The target is an L,D-TPase catalytic domain-containing protein from Alphaproteobacteria.

Target sequence: MLILKRNYFLLHGYNKYRCSIGRNGIKRFKKEGDCCTPTGKFSLGPIYFRKDKILKLKTKIRAFPITKNMYWEDNPNSKNYNKLSFNKLNSNEKLFRSDNIYDIILVINYNMNPIVPKKGSAIFIHVAKNNFIPTKGCIALRKRDLIIMISKLSKNEKILITF

Starting binder sequence: DDFNDSEANLDPVLRYLTLFLINFTSGKSKKYAKKVFKKKGLTKKEKKKYIKKLEKIHYKYIN

Modelled complex:
Amino acid sequence: MLILKRNYFLLHGYNKYRCSIGRNGIKRFKKEGDCCTPTGKFSLGPIYFRKDKILKLKTKIRAFPITKNMYWEDNPNSKNYNKLSFNKLNSNEKLFRSDNIYDIILVINYNMNPIVPKKGSAIFIHVAKNNFIPTKGCIALRKRDLIIMISKLSKNEKILITF
Amino acid sequence: DDFNDSEANLDPVLRYLTLFLINFTSGKSKKYAKKVFKKKGLTKKEKKKYIKKLEKIHYKYIN
């Protein structure tokens, strides 16, 4: 199980990965746009990755290439809120980016069953910028560390995010 | 909206595979993916069977 506490390290057994989190910290009852990382215990996956940048990704979790038409819908009024979309509909979250932050996305299944509008969307584990700039709610790791971590995750791995 | 309770709207792997094939293939593969996208009330075994078939098509397309 992955464990995140307020110490900015993502733990997996004896492994310890430096991370950044939401700019406004960890919150129990997050809302869309509050820049918080939510508390709870969540399933992980699938993985989306830039197959044009990463030749082989070692993982037990289903992993799929990111293509130019892939979006994550983050508009609370969308019928596809907090879901993958292949069209630019009610979404500002393009997955095929010019930078490297979405070279690897591991989905944290927050607000999925059921999806509740305005409760928050697009909570990922992704690649950090070089200076670990705080996120809008995602967890960000160095690319090298994210690759290593993913190679060690079980098929049914979960994350616990707590204070 | 007739698809909110479809299995593809509830399962992210099934959603990715169906939408990918709908958007990037033609003919039989696209028609099959559209049919699967609309499915409701699948058992775990049935869903696994559809995912396996869709993954084979997806693998051939991306390789």

Every structure and outcome here is computed, and none is measured.

Could Arg15Glu boost the binder's predicted hold on the target? No, it likely reduces binding sharply. In the starting design, our reference, Arg15 on helix 1 lies against the target's Lys83, despite their like charges, and hydrogen bonds to the backbone of its Leu84. Glutamate looks like a natural partner for lysine, yet no reliable bound structure emerges. Arginine's reach and hydrogen bond donors may matter more than matching charges.

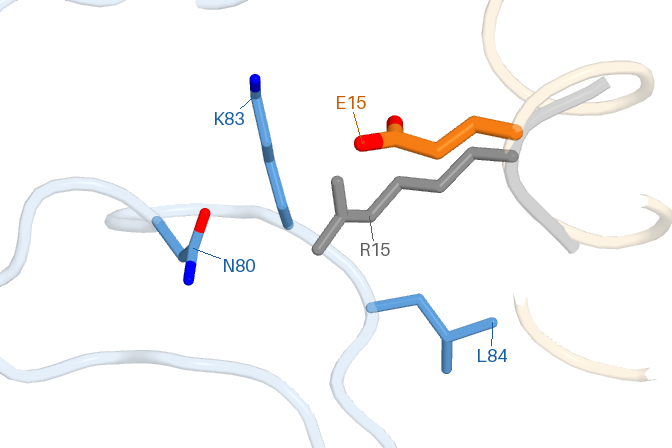
Arg15Glu near the target's Asn80, Lys83 and Leu84, with the old side chain gray, the new one orange and target residues blue. Here and below, any dashes link polar atoms that lie close in one sampled model; the discussion ignores those that don't recur across predictions.

Does Phe24Tyr + His58Phe weaken or strengthen the modelled grip? It strengthens it, and this design becomes the reference. Tyr24 on helix 1 keeps phenylalanine's contacts with the target's Thr67 and Phe86, gives up Asn69, and adds a hydrogen bond to Thr67. On helix 3, Phe58 rests on the target's Phe64 and Pro65, nonpolar neighbors that histidine only grazed. The binder's Tyr16 also gains a hydrogen bond to the Pro65 backbone. Either change could be responsible.

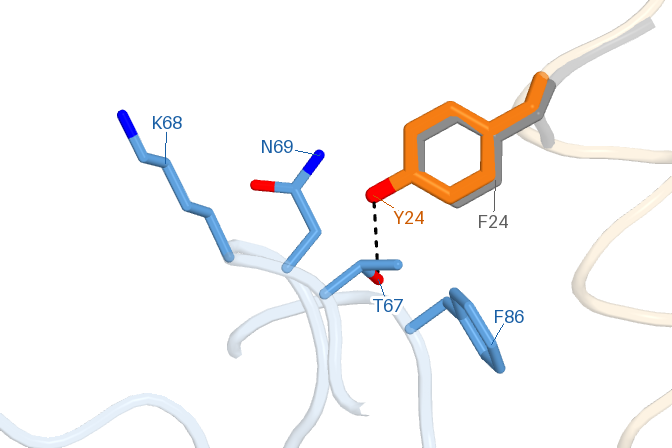
Phe24Tyr beside the target's Thr67, Lys68, Asn69 and Phe86.

What happens to predicted affinity with Arg15Ile + Tyr24Leu? It falls steeply, leaving no trustworthy placement of the binder. Neither aliphatic side chain can supply the hydrogen bonds that Arg15 and Tyr24 made to the target's Leu84 and Thr67, though we cannot apportion the damage.

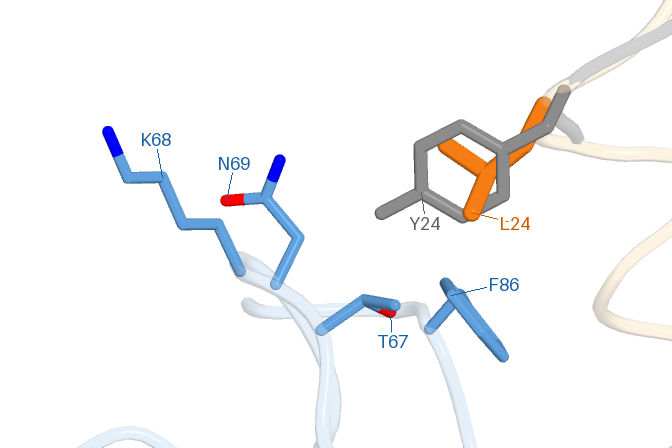
Tyr24Leu beside the target's Thr67, Lys68, Asn69 and Phe86.

Could Tyr16Glu improve binding? No, it is predicted to do great harm. Tyr16, on helix 1, nestles among the target's Tyr48, Phe64, Met70 and Leu84 while bonding to the Pro65 backbone. With glutamate, the complex cannot be modelled with confidence, plausibly because a charge replaces a ring in a largely hydrophobic pocket.

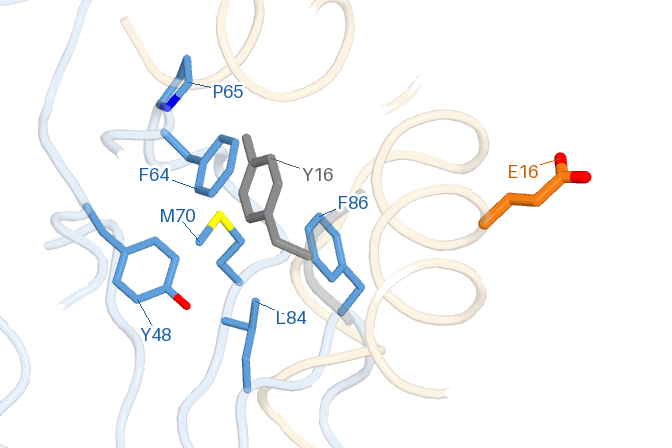
Tyr16Glu, with the variant laid onto the earlier pose, among the target's Tyr48, Phe64, Pro65, Met70, Leu84 and Phe86.

Would Glu55Ala loosen or tighten the computed grip? Neither, it is essentially unchanged, and the reference stands. Glu55 on helix 3 forms a salt bridge with the target's Arg62, while alanine makes no lasting contact. Surface salt bridges compete with water, which may explain why this one seems dispensable.

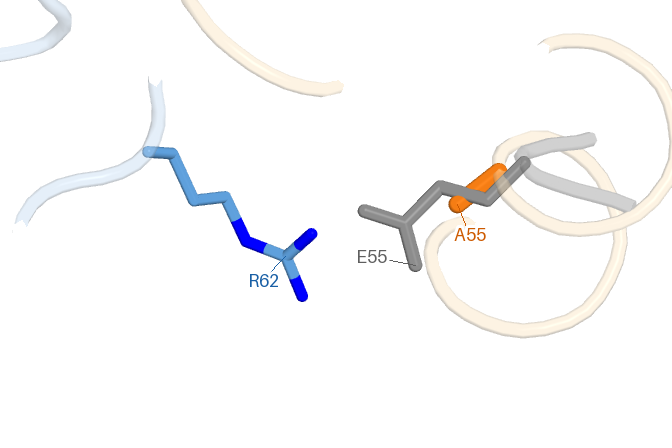
Glu55Ala opposite the target's Arg62.

How does expected affinity respond to Asn4Tyr + Tyr16Phe? It falls. In the binder's opening loop, Tyr4 leans on the target's Lys79, which asparagine only brushed. Phe16 occupies the same pocket as tyrosine but lacks the hydroxyl that bonded to the target's Pro65 backbone. That lost bond is a plausible cause, although Tyr4 may share the blame.

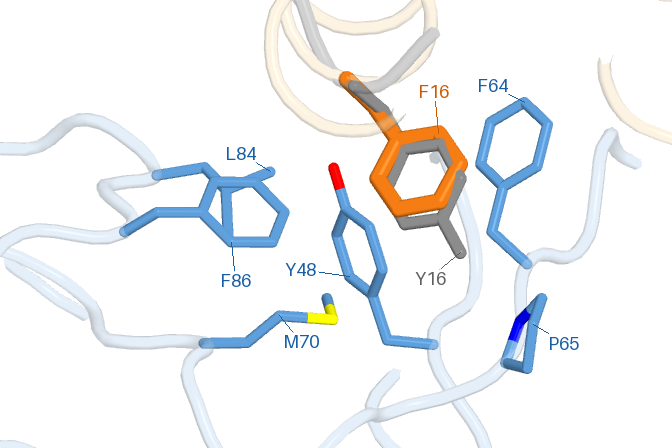
Tyr16Phe among the target's Tyr48, Phe64, Pro65, Met70, Leu84 and Phe86.

Could Arg15Gln enhance predicted binding? No, it likely reduces it. Glutamine preserves the hydrogen bond to the target's Leu84 backbone but no longer lies against Lys83. It does less harm than glutamate, which cannot donate that bond, suggesting that both the bond and arginine's long side chain contribute.

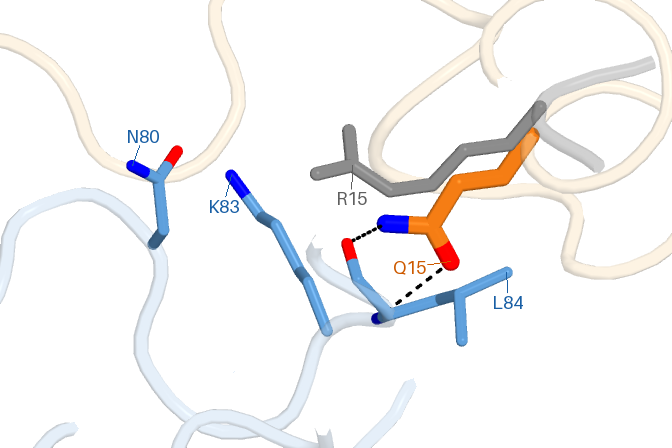
Arg15Gln near the target's Asn80, Lys83 and Leu84.

Is the modelled grip weaker or stronger with Tyr16Ile + Asn23Leu? Much weaker, with no dependable bound arrangement. Asn23 on helix 1 had rested on the target's Phe86, and Tyr16 had filled the hydrophobic pocket. Isoleucine offers neither ring nor hydroxyl, so greasiness alone may not satisfy that pocket, but this step does not separate the changes.

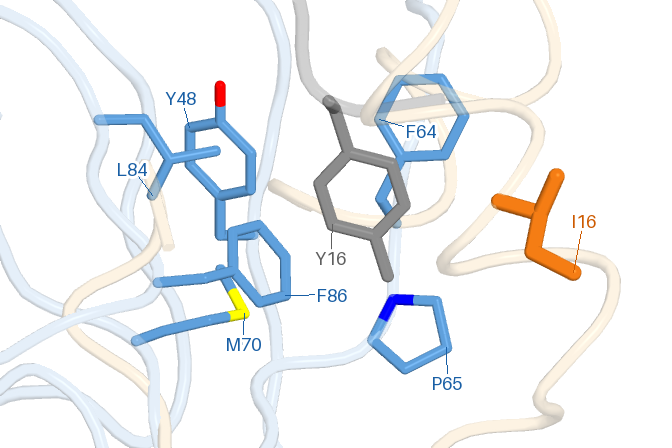
Tyr16Ile, with the variant laid onto the earlier pose, among the target's Tyr48, Phe64, Pro65, Met70, Leu84 and Phe86.

What does Arg15Gln + Leu17Met do to computed affinity? Affinity falls. The binder sits differently, with Gln15 making no stable contact and Met17, on helix 1, meeting the target's Phe86 where leucine met Phe64. Since Arg15Gln is harmful alone, we can say only that methionine fails to rescue it.

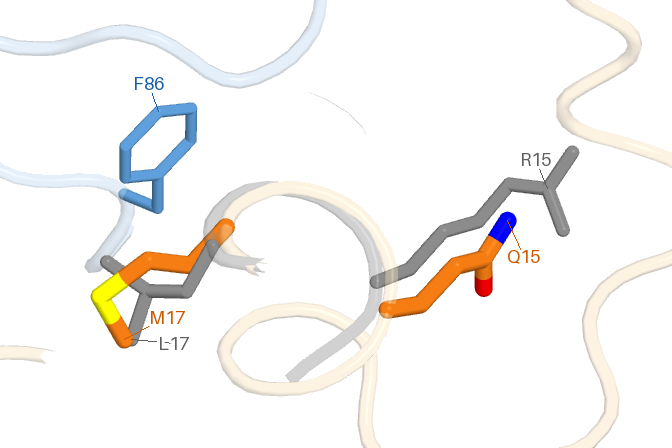
Arg15Gln + Leu17Met near the target's Phe86, with the old binder laid onto the new pose.

Could Leu17Val boost binding? No, the prediction drops heavily. Leu17 reaches the target's Phe64, whereas valine finds no consistent partner and the binder adopts another orientation. Valine is shorter and less comfortable in a helix, and either property could unsettle the fit.

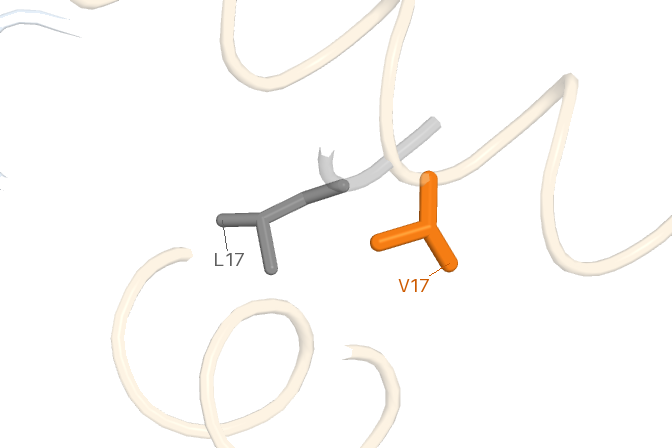
Leu17Val, with the old binder laid onto the new pose and no target residue near enough to draw.

Does Phe20Leu + Phe58Tyr weaken or strengthen the expected grip? Neither, so we keep the reference. Phe20 on helix 1 sat against the target's Phe86, while leucine merely skims Phe86 and Thr67. Tyr58 loses the target's Phe64 and only brushes Pro65. Both contacts thin out without evident cost, suggesting some tolerance at these positions.

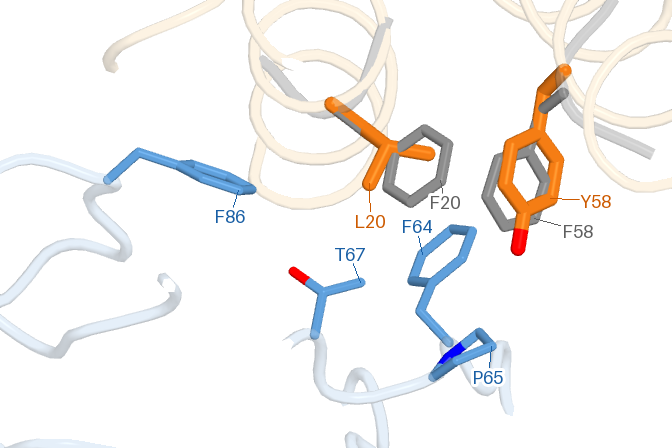
Phe20Leu + Phe58Tyr beside the target's Phe64, Pro65, Thr67 and Phe86.

Where does predicted affinity go with Asp1Leu + Tyr59Ile? Far down, and the binder shifts. At the chain's tip, Leu1 grazes the target's Lys79, where aspartate had no regular partner. On helix 3, Ile59 loses tyrosine's faint contact with the target's Ala63 and Phe64. Such light contacts do not explain so large a loss.

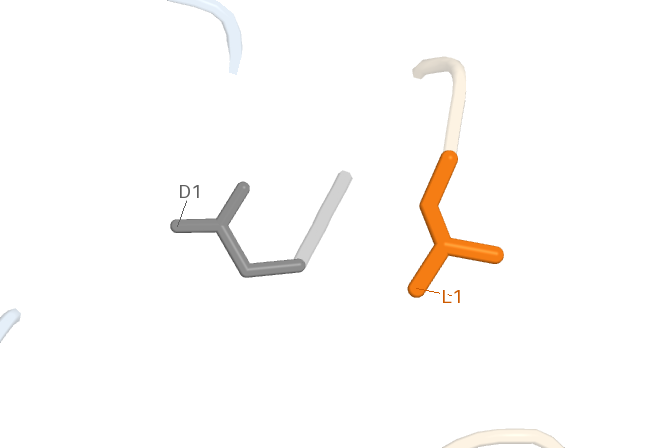
Asp1Leu, with the old binder laid onto the new pose and no target residue near enough to draw.

Could Asn9Ser improve predicted binding? Yes, it likely does, and this becomes the reference. Position 9, on helix 1, already bonds to the target's Lys83 through its backbone, and serine adds a side-chain hydrogen bond. The binder's Asn4 now settles on the target's Lys79, and Arg15 on its Leu84. The small hydroxyl side chain may allow a snugger fit.

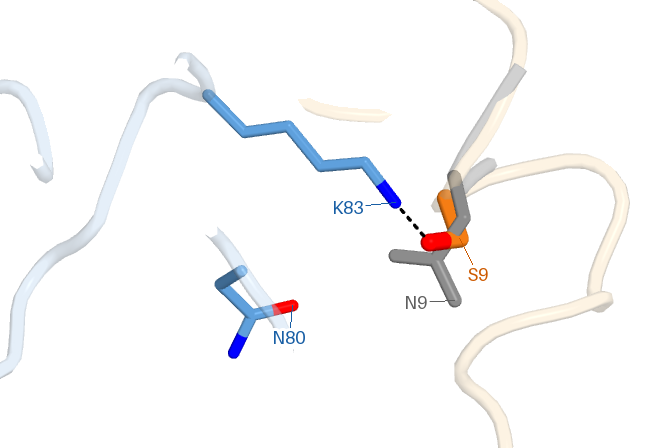
Asn9Ser near the target's Asn80 and Lys83.

Would Pro12Gln slacken or firm up the modelled grip? It firms it up, giving a new reference. Proline on helix 1 touched the target's Pro46, and the longer glutamine reaches Met112 as well. The binder shifts, bringing its Ala8 onto the target's Asn109 and Met112, and its Val13 onto Pro46. Asn4 leaves Lys79 and Ser9 loses its bonds to Lys83, so the new packing apparently outweighs what the previous step gained.

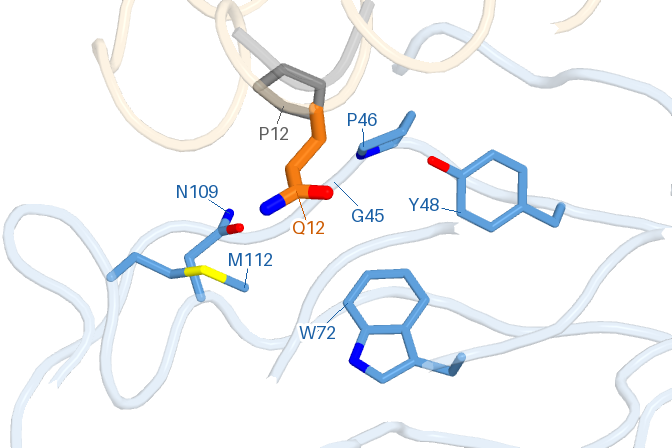
Pro12Gln among the target's Gly45, Pro46, Tyr48, Trp72, Asn109 and Met112.

What happens to computed affinity with Val13Glu + Asn23Phe? It holds steady, and neither change is kept. Glu13 retains valine's contacts with the target's Pro46, Arg62 and Phe64 and adds a salt bridge to Arg62. Phe23 extends from the target's Phe86 to Asn69, which also gains a hydrogen bond from the binder's Tyr24. More contacts bring no net benefit, echoing the earlier indifference to a salt bridge at Arg62.

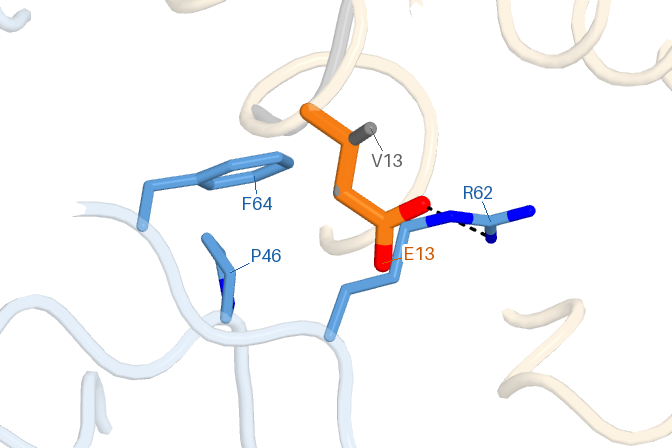
Val13Glu beside the target's Pro46, Arg62 and Phe64.

Could Ser6Asn boost binding? No, predicted binding stays level, and the reference stands. In the opening loop, serine only skims the target's Ser43, and asparagine makes no lasting contact. The binder's Gln12 picks up a hydrogen bond to the target's Asn109, without apparent reward.

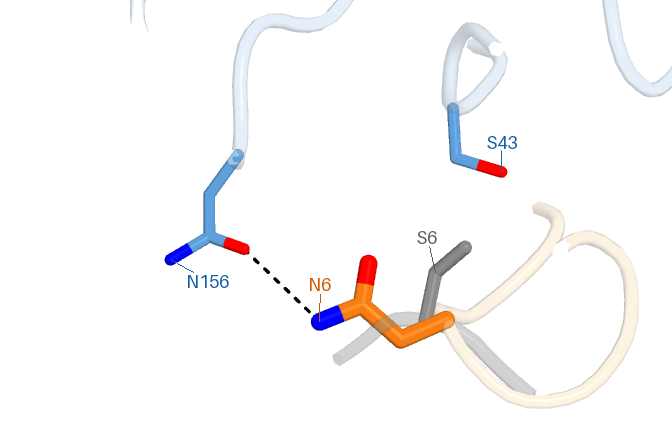
Ser6Asn near the target's Ser43 and Asn156.

Does Glu7Trp + Ile51Asn weaken or strengthen the expected grip? Neither, so the reference is retained. Trp7 on helix 1 grazes the target's Asn113 just as glutamate did, and Asn51 on helix 3 loses isoleucine's faint touch on the target's Arg62. Other contacts reshuffle around Arg62 and Asn69. Both positions seem too peripheral to matter much.

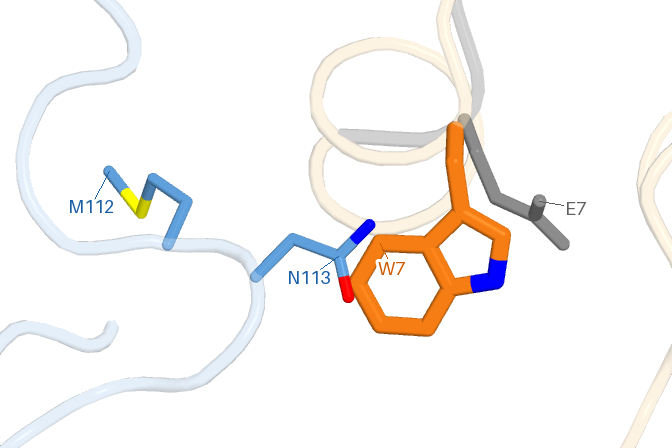
Glu7Trp near the target's Met112 and Asn113.

How does predicted affinity respond to Asp2Glu? It falls sharply, and the binder docks differently. Neither side chain at this loop position has a stable contact with the target, and the charge is the same, so the contacts offer no explanation.

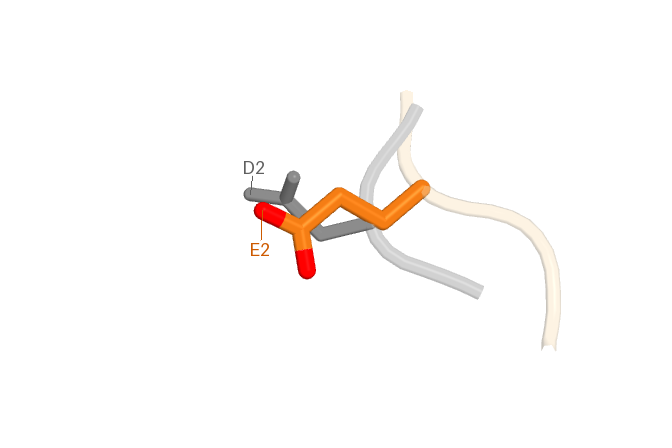
Asp2Glu, with the old binder laid onto the new pose and no target residue near enough to draw.

The best design carries Asn9Ser + Pro12Gln + Phe24Tyr + His58Phe. It has a confidently modelled interface and is predicted to bind far better than the start.

Its sequence is: DDFNDSEASLDQVLRYLTLFLINYTSGKSKKYAKKVFKKKGLTKKEKKKYIKKLEKIFYKYIN

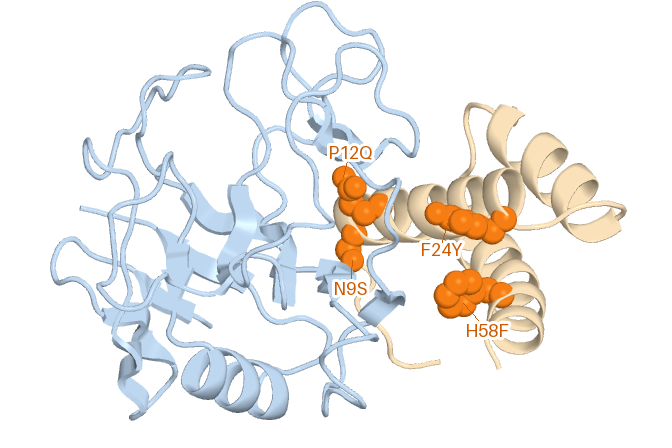
The whole final complex, with the target pale blue, the binder pale orange and the side chains that differ from the start as orange spheres.

What, then, does this target want? The predictions favor a binder anchored by helix 1. Position 16 suits tyrosine, with its ring among the target's Tyr48, Phe64, Met70 and Leu84 and its hydroxyl at the Pro65 backbone. Position 15 suits a long hydrogen bond donor, arginine, against the target's Lys83 and Leu84, and position 17 suits leucine against its Phe64. Glutamine at 12 extends the interface toward the target's Met112, while serine at 9 helps before that shift and is untested after it. Tyrosine at 24, bonding to the target's Thr67, and phenylalanine at 58, against its Phe64, are favored as a pair, though 58 appears tolerant.

The predictions disfavor acidic side chains at 15 and 16 and shorter ones at 15 and 17, and they give little reward for salt bridges to the target's Arg62 or bulk at the rim. They also counsel care at the binder's N-terminus, where even a conservative change can upset the modelled complex.